# Side-chain changes at the interface between an antibody Fv and a cupin

The target was a cupin from the Rhizobium/Agrobacterium group: MTADLKTVQLPIANNPGYDALQIVMLDSSNVSTHTVGASASTHVCHPSTDIVEIHVGGDTGILIGNGSVSTDAQMLDLPPGVHFYGLPDGLKTLVWKAIADDTVVKILEVR

The starting binder was an antibody Fv: VH: EVKLVESGGGLVKPGGSLKLSCTASGIPISEYSMSWVRQIPEKRLEWVASIKIKGDIYYPDSVKGRFTISRDNVRNILYLQMSSLRSEDTALYYCARSKIFSYWGQGTLVTVSS VL: DIVMTQAAFSNPVTLGTSASISCRSTKSVEDDDGNNRLYWYLQKPGQSPQLLIYQATRRASGVPDRFSSSGSGTDFTLRISRVEAEDVGVYYCAQGITNSYTFGGGTKLEIK

Here is the predicted structure of the unmutated complex.
Amino acid sequence: MTADLKTVQLPIANNPGYDALQIVMLDSSNVSTHTVGASASTHVCHPSTDIVEIHVGGDTGILIGNGSVSTDAQMLDLPPGVHFYGLPDGLKTLVWKAIADDTVVKILEVR
Amino acid sequence: EVKLVESGGGLVKPGGSLKLSCTASGIPISEYSMSWVRQIPEKRLEWVASIKIKGDIYYPDSVKGRFTISRDNVRNILYLQMSSLRSEDTALYYCARSKIFSYWGQGTLVTVSS
Amino acid sequence: DIVMTQAAFSNPVTLGTSASISCRSTKSVEDDDGNNRLYWYLQKPGQSPQLLIYQATRRASGVPDRFSSSGSGTDFTLRISRVEAEDVGVYYCAQGITNSYTFGGGTKLEIK
Repeated sequence: MTADLKTVQLPIANNPGYDALQIVMLDSSNVSTHTVGASASTHVCHPSTDIVEIHVGGDTGILIGNGSVSTDAQMLDLPPGVHFYGLPDGLKTLVWKAIADDTVVKILEVR
Repeated sequence: EVKLVESGGGLVKPGGSLKLSCTASGIPISEYSMSWVRQIPEKRLEWVASIKIKGDIYYPDSVKGRFTISRDNVRNILYLQMSSLRSEDTALYYCARSKIFSYWGQGTLVTVSS
Repeated sequence: DIVMTQAAFSNPVTLGTSASISCRSTKSVEDDDGNNRLYWYLQKPGQSPQLLIYQATRRASGVPDRFSSSGSGTDFTLRISRVEAEDVGVYYCAQGITNSYTFGGGTKLEIK
């Protein structure tokens, strides 16, 4: 029996009757805290992780990409706040670096 | 709501010492780099100390050896211990958040005079 | 080490027009990753400084898009389109390339 895949639906603004965000189950054992610095570093997710919930602290945010990223131009700006991403099969490594200052990031891995 | 409130300023004679405090609320200062920046009245801003999240500390040569930045993450207070004070240290001292000084307190005035 | 130079005054501006404020450094403020470690702050009368621009081109949270900054290396310009009364104050540039910060002397912006 395979575990049910959990999904996160992005909010849909200005459209009455649309469902808002589906909430995934919080499991504290799948939360980790990182200080993301100026040099790129990696976070390797569990092989079964399908979705990550990423809480970016600080004032200026981070750059993020997957494990195949080699340049800053291939990374996305993640401003401070809460972000959700799906992880493709076989690509469970996040690469990240701070934009302007060391940034505390919390990540919840959803399997 | 984030607040940074500085205290401990006052009048001191040259060669004296003062300890400034910055009480933070609404944020845990352990999750930010923290800095002190001073402003000579009607004049320029001058950076005086920083402490990074991981504890690395930096000073300009103008205060190195005389000033010590520290923090108490449990009480959420940033400190600046100043010693061997000189008249040119007279300024309004701000507590500032992060390496880019993204948020500033209201300042506490230090006057060094005979 | 790195000296930041600004003119002390800008010409008074008419509300709704554009203003430009220049900043020059004695050495490049570009780091090894190509990021310019240059910052802009506004100090309104009677207030603490507030961050406007970081890394030369990025607006801080809550800063209107009529504020922009350009330049690289040693020469930088803050541009304010459609100047409003609330923009009055002193504008400081600063550099932070080596974990050591220096500020310019500030440029006062006034409305006619």

The site centred on two target loops, Gly58 to Thr60 and Ile99 to Asp102, with Thr35, Asp77, Lys97 and Val104 contributed by strands. It combined acidic side chains, including Asp59 and Asp101, with nonpolar surface at Ile99, Ala100 and Val104. All structures and effects on binding were computed, and none was measured. Residues are numbered sequentially along each chain, without an antibody numbering scheme. Each mutant was compared with the parent sequence, meaning the best design up to that point.

## Contacts with the aspartates and Ile99

The first mutant carried aspartate in place of heavy-chain Ser33, which had hydrogen-bonded to target Asp101, and leucine in place of light-chain Arg58, which had formed a salt bridge with target Asp77 and rested against Ile99. Predicted binding was weaker. The new aspartate lay near target Asp101 and Asp102, while the leucine only grazed Ile99. Charge repulsion and the lost salt bridge probably outweighed the contacts gained elsewhere.

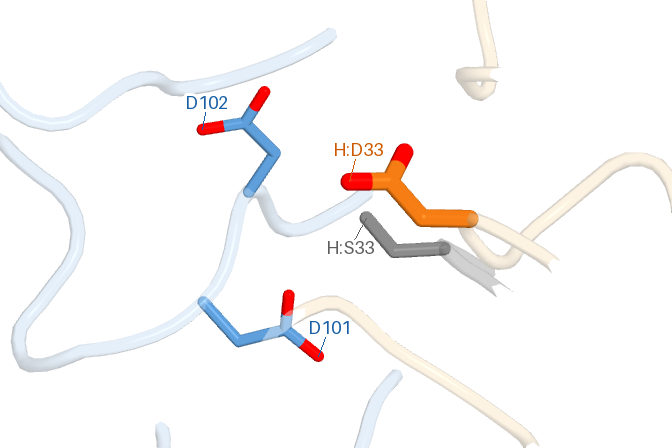
Aspartate in place of heavy-chain Ser33, with the old side chain gray, the new one orange, and target Asp101 and Asp102 blue. Here and below, any dashes link polar atoms that lie close in one sampled model; the text goes by what most predictions agree on, which may be fewer bonds.

Next came arginine in place of heavy-chain Ser98, previously in marginal contact with target Asp59 and Asp101, and leucine in place of light-chain Gln55, which had touched target Ile99 and Ala100 and hydrogen-bonded to the Ile99 backbone. Predicted binding became much weaker. The complex could not be modelled reliably, so crowding by arginine and loss of the glutamine's hydrogen bond remained conjectures.

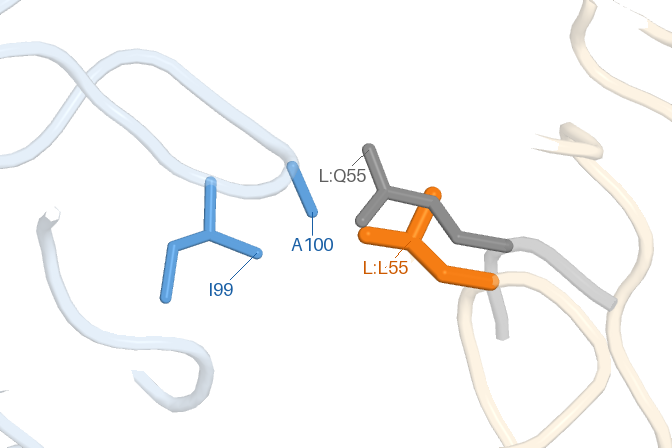
Leucine in place of light-chain Gln55, with target Ile99 and Ala100.

Histidine in place of heavy-chain Arg97 and tryptophan in place of heavy-chain Ser102 altered the partners of target Asp59, which had held it by a salt bridge and a hydrogen bond, respectively. This mutant was predicted to bind far more weakly. No dependable arrangement emerged, but a shorter, mostly neutral histidine and a bulky indole plausibly suited that carboxylate poorly.

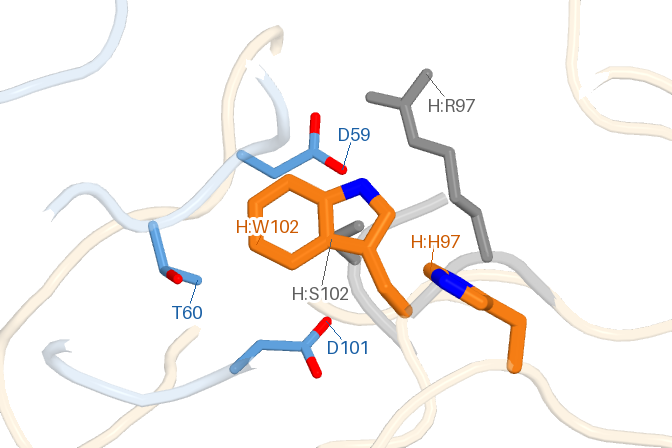
Histidine and tryptophan in place of heavy-chain Arg97 and Ser102, with target Asp59, Thr60 and Asp101.

Arginine in place of heavy-chain Lys99, which had lain against target Asp101 and bonded to it through its own backbone, was paired with aspartate in place of light-chain Gly96, which had no stable target contact. Predicted binding was stronger, and this mutant became the parent sequence. Arginine kept the lysine's contacts, the aspartate made no lasting ones, and heavy-chain Ser98 gained a hydrogen bond to target Asp59. A small adjustment of CDR-H3 may have helped, although neither change could be credited alone.

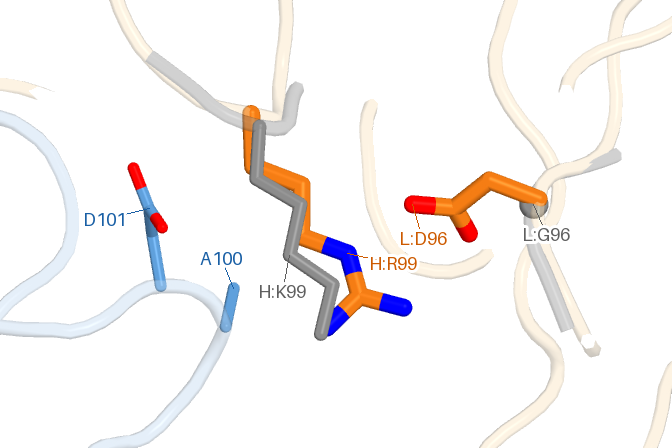
Arginine in place of heavy-chain Lys99 and aspartate in place of light-chain Gly96, with target Ala100 and Asp101.

## The surfaces around Val104 and Ala100

In CDR-H1, arginine in place of heavy-chain Glu31 accompanied asparagine in place of heavy-chain Tyr32. The old residues had rested on target Val104 and Gly58, respectively. The pair weakened predicted binding. Arginine still reached Val104 but brought positive charge near target Lys106, and asparagine scarcely met Gly58. Repulsion and the loss of aromatic packing were both plausible causes.

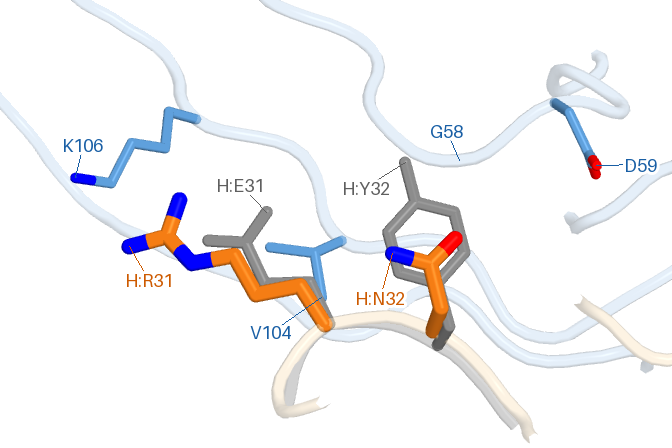
Arginine and asparagine in place of heavy-chain Glu31 and Tyr32, with target Gly58, Asp59, Val104 and Lys106.

Heavy-chain Ile53 nestled against target Thr35, Asp102 and Val104. Serine in its place was combined with tryptophan in place of light-chain Gln55, the partner of the target's Ile99 backbone. Much weaker binding was predicted. Without a trustworthy structure, it could only be inferred that serine offered too little nonpolar surface, or that tryptophan could not reproduce the glutamine's bonding geometry.

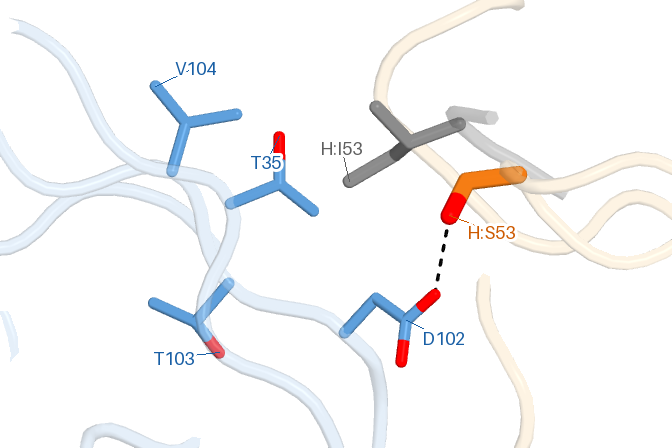
Serine in place of heavy-chain Ile53, with target Thr35, Asp102, Thr103 and Val104.

Another mutant had arginine in place of heavy-chain Ser102 and lysine in place of light-chain Gln55, replacing residues hydrogen-bonded to target Asp59 and Ile99. Predicted binding was far weaker, and the position of the Fv was uncertain. Adding positive charge against an acidic site was evidently not enough, perhaps because these positions depended on side-chain size and shape.

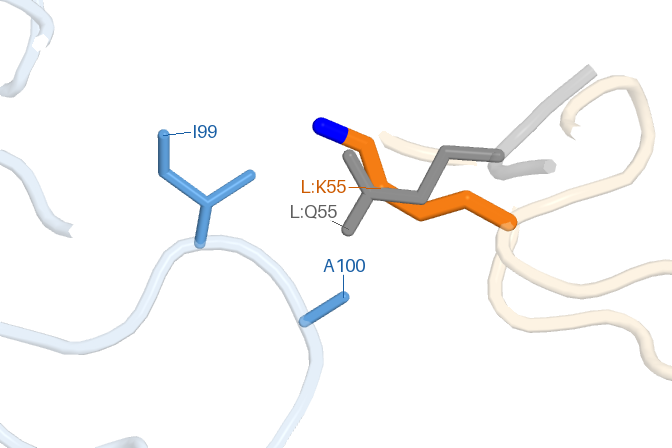
Lysine in place of light-chain Gln55, with target Ile99 and Ala100.

Tyrosine in place of heavy-chain Ser33 was then tested with tryptophan in place of light-chain Arg37. In the parent sequence, the serine had hydrogen-bonded to target Asp101 and the arginine to the backbone of target Ala100. Predicted binding strengthened, and both changes were carried forward. Tryptophan lay against Ala100, while tyrosine only brushed Asp101. Heavy-chain Ser98 switched its hydrogen bond from target Asp59 to Asp101, and light-chain Asp33 lost its salt bridge with target Lys97. Covering the alanine with an indole may have compensated for the lost polar contacts, though its contribution was not isolated.

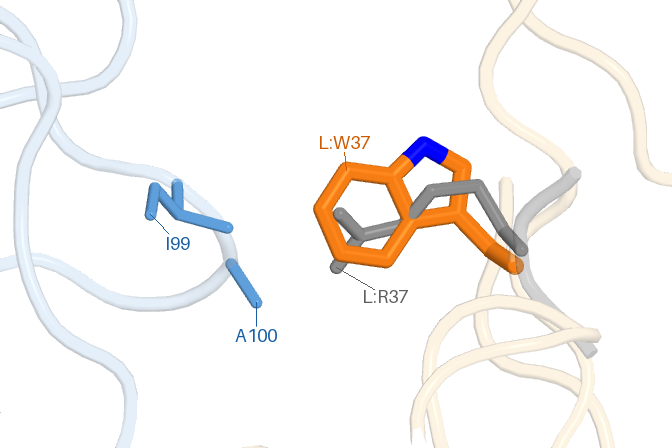
Tryptophan in place of light-chain Arg37, with target Ile99 and Ala100.

## Thr60, Asp101 and the periphery

Histidine in place of heavy-chain Tyr33, at the fringe of target Asp101, came with glutamine in place of light-chain Tyr54, a framework residue lying across target Thr60 and Ala100. The result was far weaker predicted binding. Histidine remained as marginal as the tyrosine it replaced, whereas glutamine hardly reached Thr60 or Ala100. Loss of the framework ring therefore seemed the likelier cause.

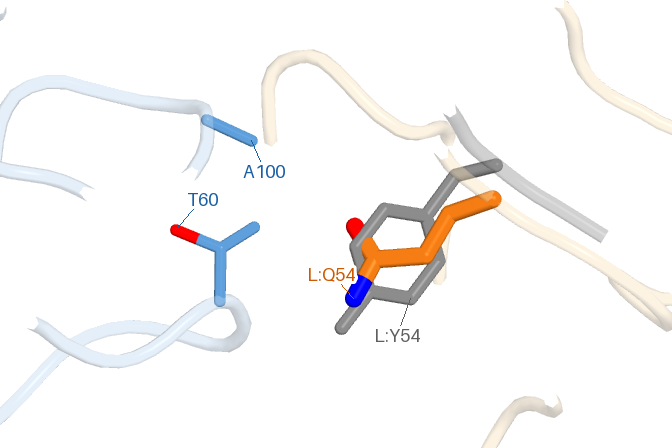
Glutamine in place of light-chain Tyr54, with target Thr60 and Ala100.

The following mutant had arginine in place of heavy-chain Tyr33, which had skimmed target Asp101, and glycine in place of heavy-chain Ser98, which had touched target Asp59 and hydrogen-bonded to Asp101. It was predicted to bind more strongly and became the parent sequence. Both new residues made only glancing contact with Asp101, so the contacts did not explain the gain. Longer-range attraction to the acidic loop and greater backbone freedom in CDR-H3 were possibilities.

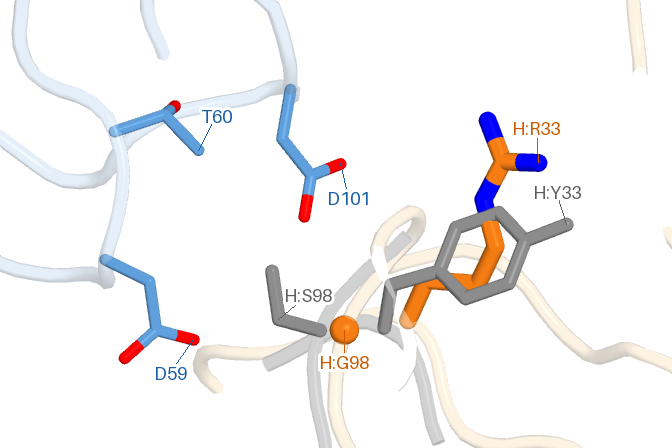
Arginine and glycine in place of heavy-chain Tyr33 and Ser98, with target Asp59, Thr60 and Asp101.

Threonine in place of heavy-chain Pro28 and asparagine in place of heavy-chain Tyr58 affected residues with no persistent target contact. Predicted binding was essentially unchanged, and the parent sequence was retained. Neither replacement engaged the target, which probably accounted for the neutral result.

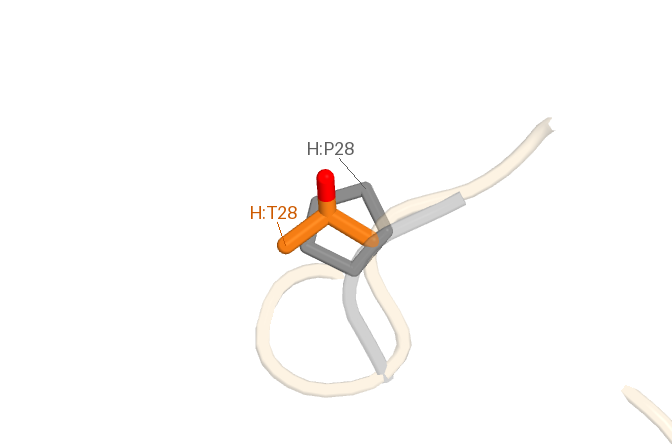
Threonine in place of heavy-chain Pro28, with no target residue near enough to be drawn.

Valine in place of heavy-chain Ile53, which had contacted target Thr35, Asp102 and Val104, was combined with arginine in place of light-chain Tyr54, which had covered target Thr60 and Ala100. Binding was predicted to be weaker. Valine retained only Asp102 and arginine only Thr60, while light-chain Gln55 lost its hydrogen bond to target Ile99. Heavy-chain Arg33 gained a salt bridge with target Asp101, apparently too little to offset these losses.

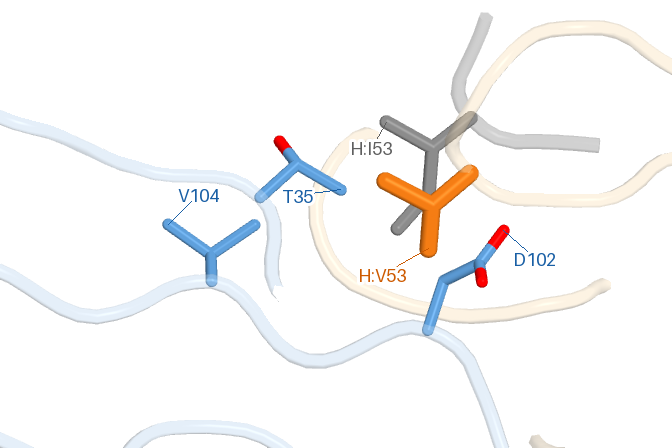
Valine in place of heavy-chain Ile53, with target Thr35, Asp102 and Val104.

Leucine was introduced in place of both light-chain Val29 and light-chain Ser100, neither of which had consistently touched the target. Predicted binding stayed about the same, and the changes were not kept. The leucines also lacked stable contacts, suggesting that their nonpolar surface found no partner on the target.

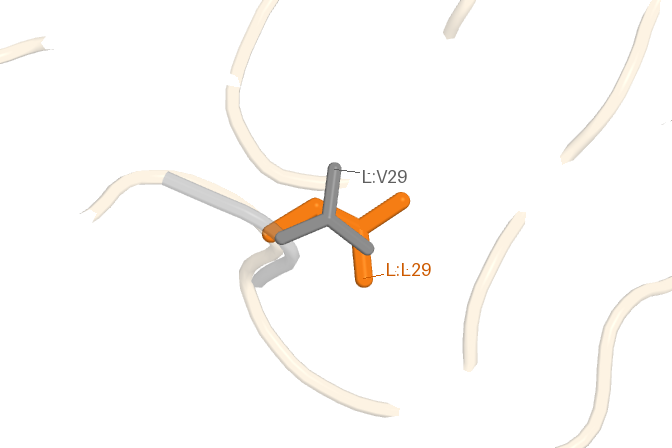
Leucine in place of light-chain Val29, with no target residue close enough to appear.

## The heavy-chain loops facing Asp101 and Asp59

Aspartate in place of heavy-chain Arg33 was paired with lysine in place of heavy-chain Arg99. The first arginine had grazed target Asp101, and the second had lain against it with a backbone hydrogen bond. Predicted binding weakened sharply. Lysine preserved the contacts at position 99, and aspartate made no steady ones, so direct contacts explained little. Charge reversal near the acidic loop was a reasonable inference, consistent with the earlier aspartate at this position, although the return to lysine may also have contributed.

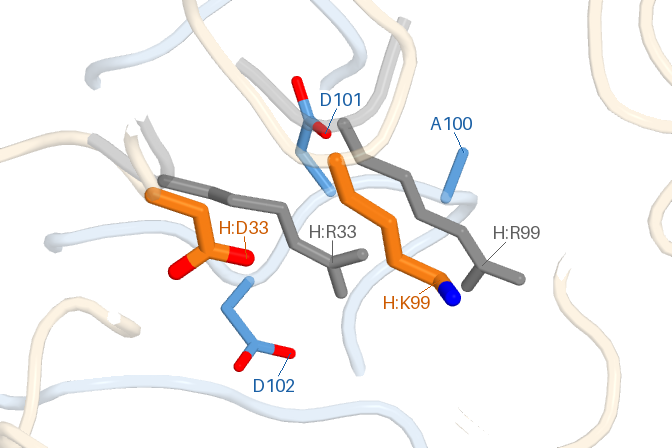
Aspartate and lysine in place of heavy-chain Arg33 and Arg99, with target Ala100, Asp101 and Asp102.

Alanine in place of heavy-chain Ile100, which had rested on target Thr60, accompanied glutamine in place of heavy-chain Ser102, the hydrogen-bond donor to target Asp59. This mutant had weaker predicted binding. Alanine no longer held contact with Thr60, and glutamine touched Asp59 without bonding to it. Probably one side chain was too short to pack and the other too long to align its polar group.

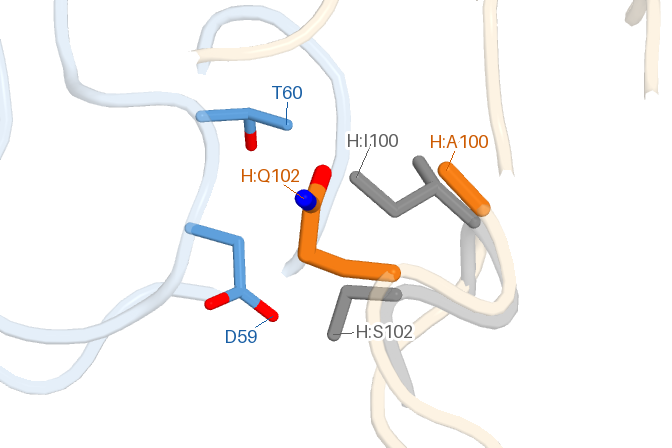
Alanine and glutamine in place of heavy-chain Ile100 and Ser102, with target Asp59 and Thr60.

## The interface as a whole

The best design carried heavy-chain Arg33, Gly98 and Arg99 with light-chain Trp37 and Asp96. Its predicted binding was far stronger than that of the starting Fv, although confidence in the modelled interface was only moderate.

Its sequence was: VH: EVKLVESGGGLVKPGGSLKLSCTASGIPISEYRMSWVRQIPEKRLEWVASIKIKGDIYYPDSVKGRFTISRDNVRNILYLQMSSLRSEDTALYYCARGRIFSYWGQGTLVTVSS VL: DIVMTQAAFSNPVTLGTSASISCRSTKSVEDDDGNNWLYWYLQKPGQSPQLLIYQATRRASGVPDRFSSSGSGTDFTLRISRVEAEDVGVYYCAQDITNSYTFGGGTKLEIK

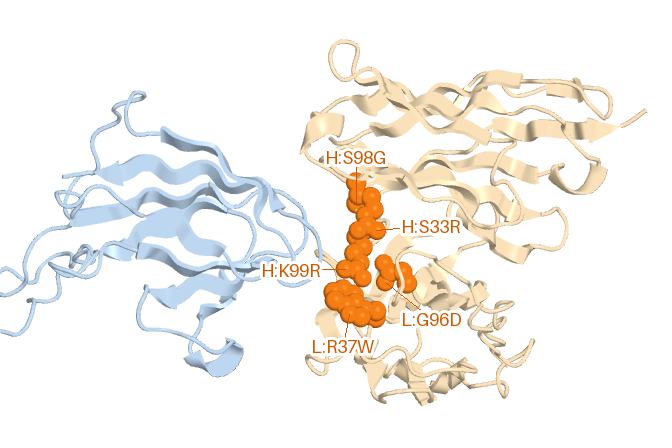
The whole final complex, with the target pale blue, the binder pale orange and side chains differing from the start as orange spheres.

The predictions favored well-fitted polar partners for the target's aspartates: heavy-chain Arg97 and the small Ser102 at Asp59, the backbone of heavy-chain Arg99 at Asp101, and light-chain Arg58 at Asp77. The amide of light-chain Gln55 suited the target's Ile99 backbone. For packing, they favored aromatic rings at light-chain Trp37 and Tyr54 over target Ala100 and Thr60, and at heavy-chain Tyr32 over target Gly58. Branched nonpolar side chains completed the interface, with heavy-chain Ile53 against target Thr35, Asp102 and Val104, and heavy-chain Ile100 against target Thr60.

The predictions disfavored negative charge at heavy-chain position 33, positive charge near target Lys106, larger residues at heavy-chain position 102, replacement of light-chain Gln55, and trimming of the packing side chains. Because every mutant combined two changes, these preferences for individual positions remained inferences.